User: What is the target, and where does the nanobody sit on it?

Target sequence: MNEKFFRMNSLLDFYGNLLTEKQKKAAYMYYVYDCTINEISSELNISKQAVFDNLKRAENNLEDFEKKLELIKNAKKEEESREIKRKKIETILEGMEKESLNQDNLKIKELRKILFD

Starting nanobody: EVQLVESGGGLVQPGGSLRLSCAASRFIIEFYNLYWVRQAPGKGLEWVSEINVRSGTIKYPDSVKGRFTISRDNAKNTLYLQMNSLRPEDTAVYYCAASDFGSSSSSETFEFDYRGQGTLVTVSS

Folding the sequences together gives this model.
């Protein structure tokens, strides 16, 4: 799946309910259910041109919602922050294991299990 | 009604380069699988390049891999084929084509929803 399809799926997850019914149905059929333009045209009983119009309007509205609300950007930033923290904690634990007695290493091993489960 | 128009063909010497353009109208290429195919004199259609709309995967046959580059400009609704290191066997009429993405591989069947009229590329000394 290309980067655009991943992005559109994410935007639909966050903002799909903010679209008009026709825009939402066309966008879900195209990006989520892998329907062809012909299939969407038939299912919605609209012309191919109307399908294109609904898809472009849906894309524009979804991008505008993200520009204003930044839910995807913030979710990605939070995941990256968690990964950075995880790596820092791992580095600290490795250092403690090098400097600790055997009993302390068992406690550190248990802590890793809890933190990275 | 004509929906794909190729341009940029012509006569070029071996080792030369050409850039083909394919302007689309009355449909939006961004939503379709996109192809270049060619037909050498007296021969059948040969697949030259493909962009899969869903995966974004770009494919070439070994005969052109490393020499040809497919690309698109969605804002201009235009597909391109950059052809480098051209050889006499590249002489053909080049067609751009588009397929609705739910269909089987059109590069193997040559069944397209849209195909242009073609542009002639002649590679000769």
């Amino acid at each position: 799946m290309n980067e655009k399809f991943f992005r559109m799926n994410s935007l639909l997850d966050f903002y799909g309910n903010l679209l008009t019914e026709k825009q939402k149905k066309a966008a879900y059929m195209y990006y989520v259910y892998d329907c062809t333009i012909n299939e969407i045209s038939s299912e919605l009983n609209i012309s191919k041109q109307a399908v294109f119009d609904n898809l472009k309007r849906a894309e524009n509205n979804l991008e505008d919602f993200e520009k204003k609300l930044e839910l995807i950007k913030n979710a990605k930033k939070e995941e990256e922050s968690r990964e950075i923290k995880r790596k820092k904690i791992e580095t600290i634990l490795e250092g403690m294991e090098k400097e600790s007695l055997n009993q302390d290493n068992l406690k550190i091993k248990e802590l890793r299990k809890i933190l990275f489960d | 009604e004509v929906q794909l128009v190729e341009s940029g063909g012509g006569l070029v010497q071996p080792g030369g380069s050409l850039r083909l353009s394919c302007a689309a109208s009355r449909f939006i290429i961004e939503f379709y699988n996109l192809y270049w195919v060619r037909q050498a004199p007296g021969k059948g259609l040969e697949w030259v390049s493909e962009i899969n709309v869903r995966s974004g995967t770009i494919k070439y046959p070994d005969s052109v891999k490393g020499r040809f580059t497919i690309s698109r400009d969605n804002a201009k609704n235009t597909l391109y084929l950059q052809m480098n290191s051209l050889r006499p066997e590249d002489t053909a009429v080049y067609y751009c084509a588009a397929s609705d993405f739910g269909s089987s591989s059109s590069s193997e069947t040559f069944e397209f929803d849209y195909r242009g009229q073609g542009t002639l590329v002649t590679v000769s000394s």

Advisor: The target is the UPF0122 protein HMPREF2801_01075 from Peptoniphilus. Its site combines a hydrophobic helical patch (Tyr30, Ile37, Phe52, Leu55), charged neighbours (Lys4, Lys56, Glu59), the N-terminus around Asn2, and a loop from Asp34 to Thr36. Numbering is sequential along each chain, not an antibody scheme. All structures and binding effects here are computed rather than measured, and may be mistaken.

User: What does G102V do in the first round?

Advisor: It is expected to hurt. The binder's Gly102, in CDR3, only grazes target Thr36. With valine there is no reliable placement of the nanobody, so the cause is uncertain, though a branched side chain may restrict the loop. The starting design stays.

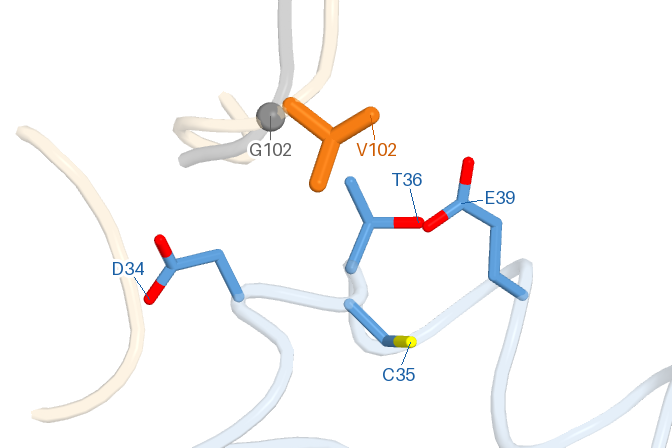
G102V is laid onto the earlier pose near target Asp34, Cys35, Thr36 and Glu39, with the old residue gray, the new one orange and the target's residues blue. In every panel, a dashed line is a polar contact in that particular model; the description keeps to bonds found in a majority of the models.

User: And F101G, next door?

Advisor: Predicted binding is stronger. The binder's Phe101 lies against target Tyr30, Asp34 and Cys35, whereas glycine just brushes Thr36. Lost contacts do not explain a gain, but perhaps the ring fits at a cost, or glycine lets CDR3 relax. F101G is carried forward in the best design so far.

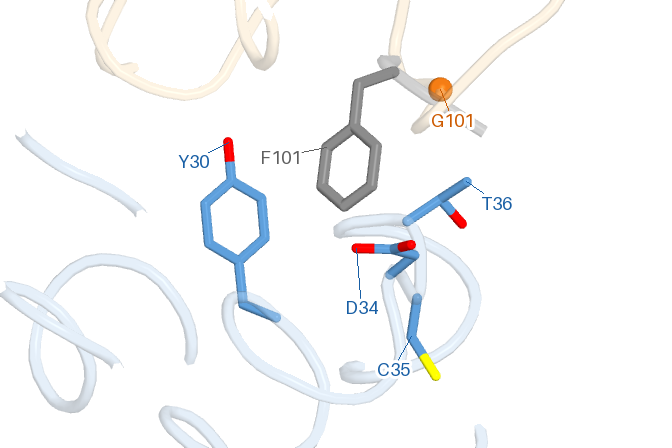
F101G is shown with target Tyr30, Asp34, Cys35 and Thr36.

User: What about D100T?

Advisor: This swap is expected to hurt badly. Asp100 in CDR3 rests against target Thr36 and Ile37 and hydrogen bonds to the backbone of Ile37 and Asn38. A carboxylate suits the exposed backbone NH groups at the start of a helix, and neutral threonine probably cannot replace it here. The variant has no dependable pose, and Asp100 stays.

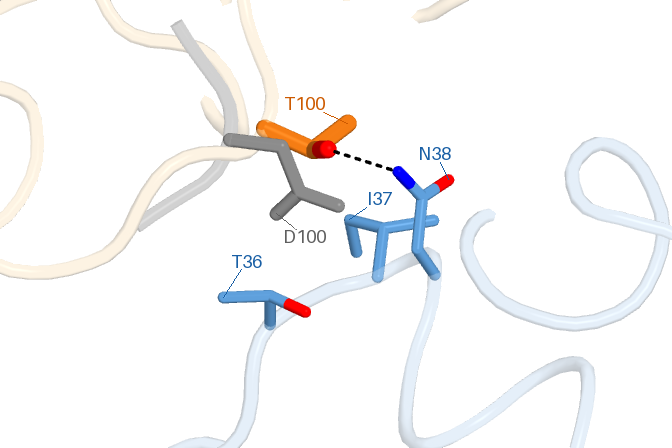
D100T is shown with target Thr36, Ile37 and Asn38.

User: How does G56K fare in CDR2?

Advisor: Predicted binding is far weaker. The binder's Gly56 makes only glancing contact with target Asn2, and the lysine variant cannot be placed with confidence. The loop may need glycine's backbone freedom or lack room for a long side chain. Glycine is kept.

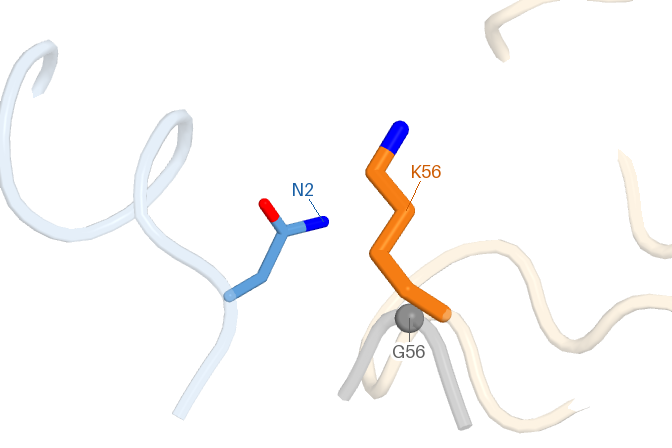
G56K is shown beside target Asn2.

User: What happens with F31Y in CDR1?

Advisor: It is expected to help. The binder's Phe31 nestles among target Tyr30, Ile37, Phe52, Leu55 and Lys56, and its backbone hydrogen bonds to Tyr30. Tyrosine preserves all this while adding contact and a hydrogen bond with target Glu59. Its hydroxyl probably suits the acidic rim of this hydrophobic patch. F31Y joins F101G in the best design so far.

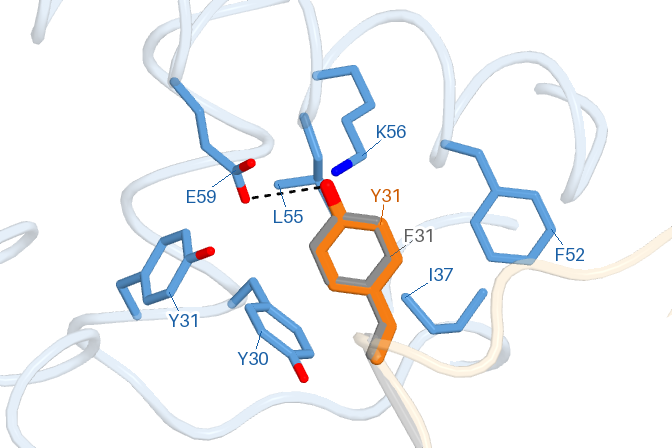
The binder's F31Y is shown among target Tyr30, Ile37, Phe52, Leu55, Lys56 and Glu59.

User: And a round with R54H?

Advisor: Much weaker binding is predicted. Arg54 in CDR2 forms a salt bridge with target Asp34 and hydrogen bonds to the backbone of Tyr30 and Cys35. Histidine retains the backbone pairing with target Asn2 and the contacts with Phe5 and Asp34, but loses the salt bridge and both side-chain hydrogen bonds. It likely lacks the reach and charge, so Arg54 stays.

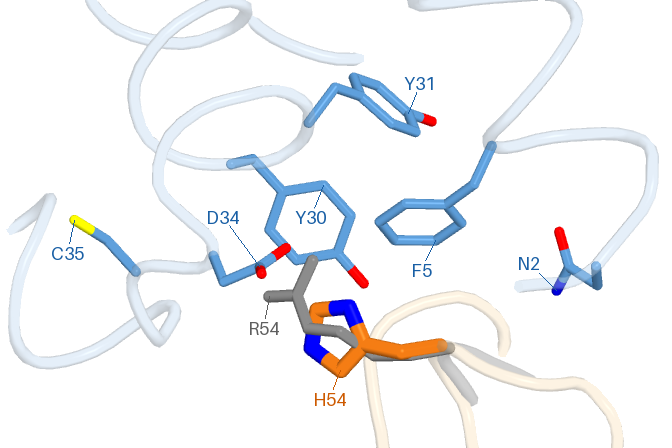
R54H is shown with target Asn2, Phe5, Tyr30, Asp34 and Cys35.

User: What does Y31D do?

Advisor: It is expected to hurt greatly. The binder's Tyr31 covers the hydrophobic patch and bonds to target Glu59, while aspartate yields no trustworthy pose. Removing the ring and bringing a negative charge near that glutamate are both plausible causes. Tyrosine remains.

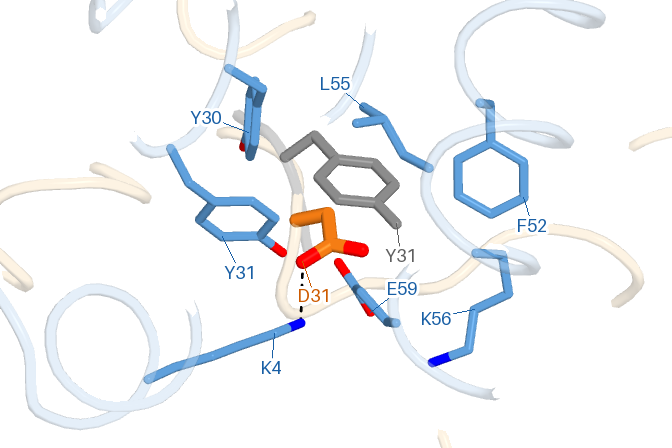
The binder's Y31D is shown with target Tyr30, Phe52, Leu55, Lys56 and Glu59.

User: How about Y32W+G56S?

Advisor: Predicted binding is much weaker for the pair. Beforehand, the binder's Tyr32 in CDR1 leans on target Ile37 and Phe52, and its Gly56 skims target Asn2. Afterwards, the pose is too uncertain to read. Tryptophan could be too bulky or serine could disturb CDR2, but their effects cannot be separated. Neither is kept.

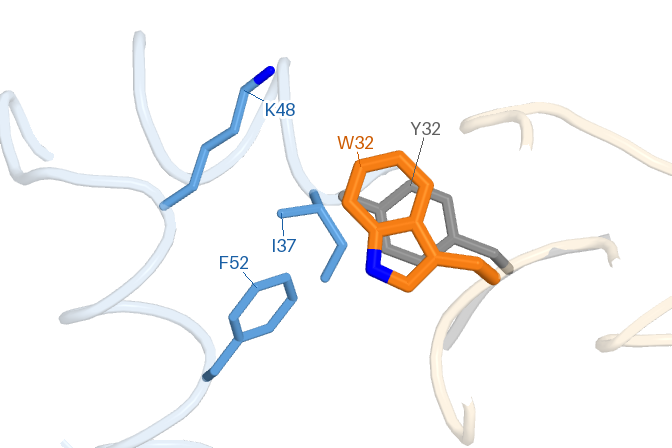
Y32W is shown with target Ile37, Lys48 and Phe52.

User: And F27V+I28P?

Advisor: Together, these CDR1 swaps are expected to help. The binder's Phe27 rests on target Phe52, which valine hardly reaches. Its Ile28 contacts target Phe52 and Lys56, while proline keeps only Phe52. The contacts alone do not explain the gain. Proline may stiffen the loop in a useful shape, but neither swap can be credited alone. Both enter the best design so far.

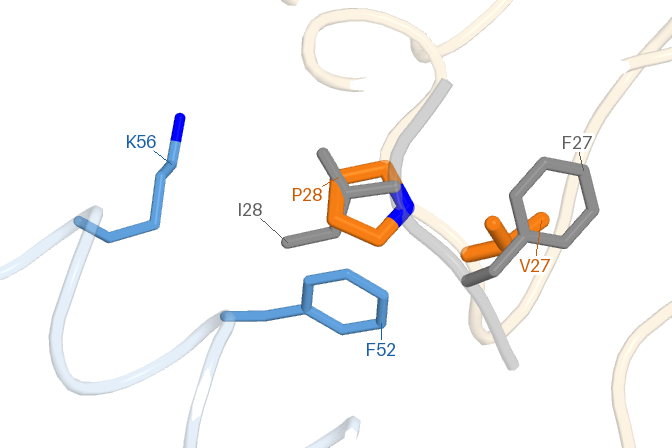
F27V+I28P is shown with target Phe52 and Lys56.

User: What comes of G101E?

Advisor: Weaker binding is predicted. The binder's Gly101 brushes target Thr36, whereas glutamate finds no lasting partner, although neighbouring Asp100 gains a hydrogen bond to Thr36. Since both phenylalanine and glutamate trail glycine, this position seems to favor smallness or flexibility. Gly101 stays.

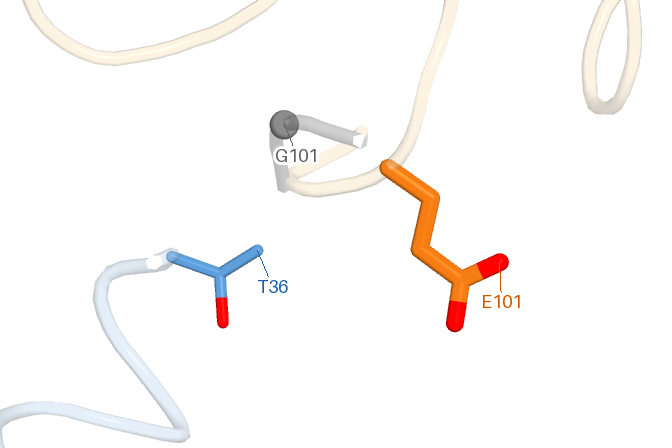
G101E is shown beside target Thr36.

User: What about G56N?

Advisor: This is expected to hurt. Asparagine sits more fully against target Asn2 than glycine does, and the binder's Arg54 gains contact with target Tyr30, so the contacts do not account for the result. Taken with lysine, it suggests that the CDR2 backbone prefers glycine, which is retained.

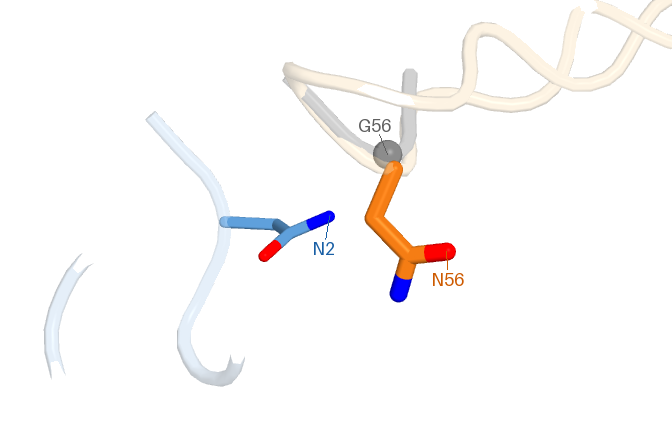
G56N is shown beside target Asn2.

User: How does V27L compare?

Advisor: Predicted binding is essentially unchanged. Valine and leucine both merely graze target Phe52, so the extra carbon appears to add little at this edge of the interface. The best design so far keeps Val27.

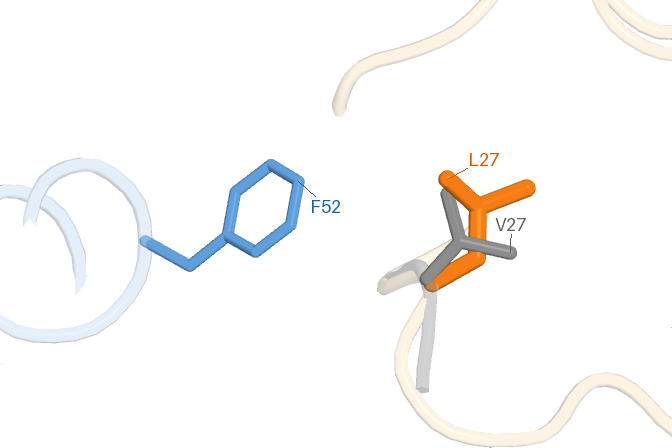
V27L is shown beside target Phe52.

User: And a round with Y32I?

Advisor: Predicted binding is weaker. The binder's Tyr32 touches target Ile37 and Phe52, but isoleucine reaches only Phe52. Elsewhere in the binder, Tyr31 also loses Ile37, and Val27 settles onto Phe52. Its Asp100 trades the Thr36 contact and its side-chain bond to Ile37 for a backbone pairing with Ile37 and a salt bridge to target Lys48. The ring may therefore help seat both loops around Ile37, and it stays.

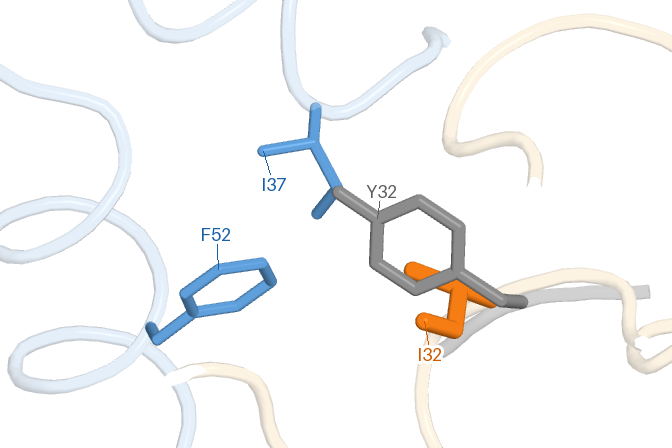
Y32I is shown with target Ile37 and Phe52.

User: What does Y31M do?

Advisor: It is expected to hurt severely. Methionine keeps the backbone hydrogen bond and still touches target Tyr30, Phe52 and Leu55, but loses Ile37, Lys56 and Glu59. The binder's Tyr32 also slips off Ile37. A flexible hydrophobic chain apparently cannot fill this patch as a ring does, so tyrosine is kept.

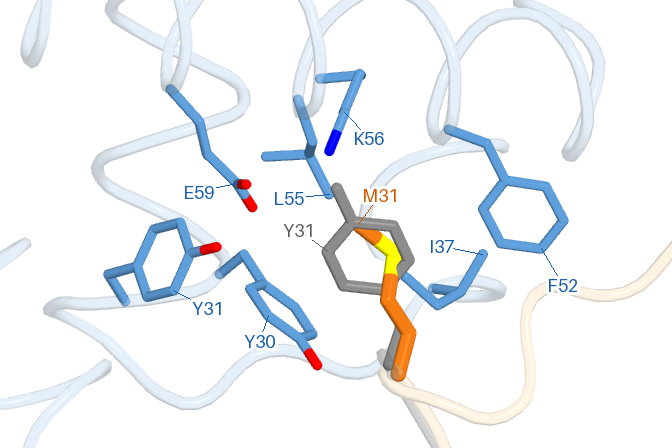
The binder's Y31M is shown among target Tyr30, Ile37, Phe52, Leu55, Lys56 and Glu59.

User: How about P28L+T109G?

Advisor: The pair gives weaker predicted binding. Leucine keeps proline's contact with target Phe52 and adds Lys56, and the binder's Tyr114 gains a hydrogen bond to target Lys48. Position 109 in CDR3 has no persistent target contact either way. The added contacts leave the decline unexplained, and either swap might loosen its loop. Both are dropped.

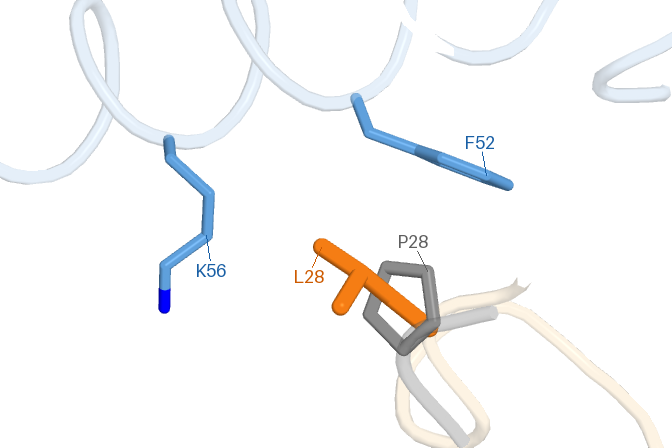
P28L is shown with target Phe52 and Lys56.

User: And E30D+T109S?

Advisor: These swaps are expected to hurt. At CDR1 position 30, glutamate and aspartate both form salt bridges with target Lys4 and Lys56 and lie near the like-charged Glu59. Binder position 109 still has no stable partner, while Val27 gains contact with target Phe52. No clear cause emerges, and neither swap can be blamed alone. The best design so far is unchanged.

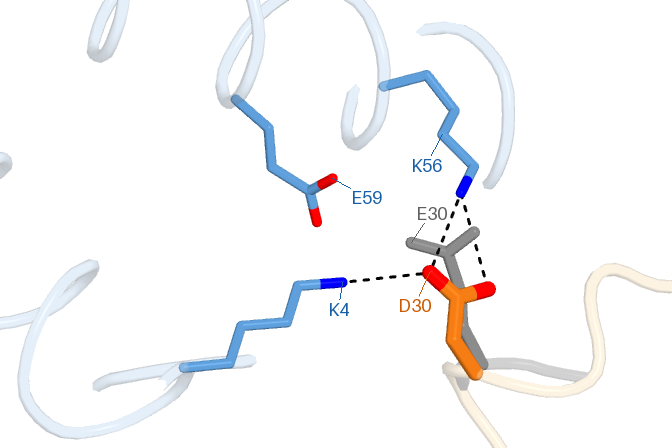
E30D is shown with target Lys4, Lys56 and Glu59.

User: Which design ranks highest overall?

Advisor: The one carrying F27V+I28P+F31Y+F101G. Its predicted binding is far stronger than the starting nanobody's, with moderate confidence in the modelled interface.

Its sequence: EVQLVESGGGLVQPGGSLRLSCAASRVPIEYYNLYWVRQAPGKGLEWVSEINVRSGTIKYPDSVKGRFTISRDNAKNTLYLQMNSLRPEDTAVYYCAASDGGSSSSSETFEFDYRGQGTLVTVSS

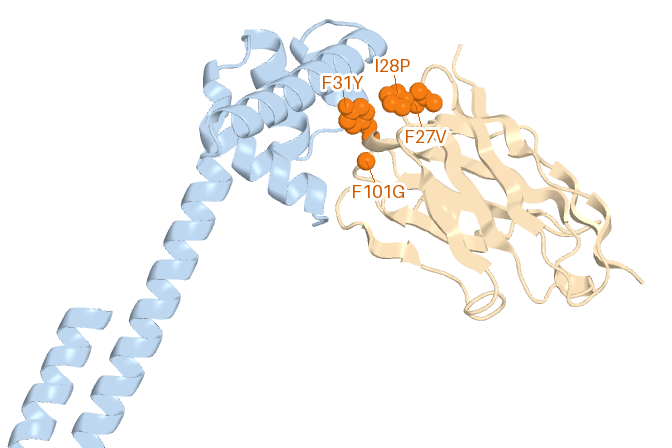
The whole complex shows the target in pale blue, the binder in pale orange and F27V+I28P+F31Y+F101G as orange spheres.

User: What does this target want from a binder?

Advisor: The predictions favor an anchor in each binder loop. In CDR1, Tyr31 supplies a ring for the hydrophobic patch and a hydroxyl for target Glu59. In CDR2, Arg54 offers a long, positive side chain to target Asp34 and nearby backbone. In CDR3, Asp100 presents a carboxylate to the backbone of target Ile37 and Asn38. Supporting them, the binder's Tyr32 spans target Ile37 and Phe52, and its Glu30 pairs with target Lys4 and Lys56.

Around these, the predictions favor glycine at binder positions 56, 101 and 102, and proline at 28 alongside valine or leucine at 27. They argue against shortening the anchors, removing the ring at 31 or 32, or replacing those glycines with larger residues, even where that adds contact with the target.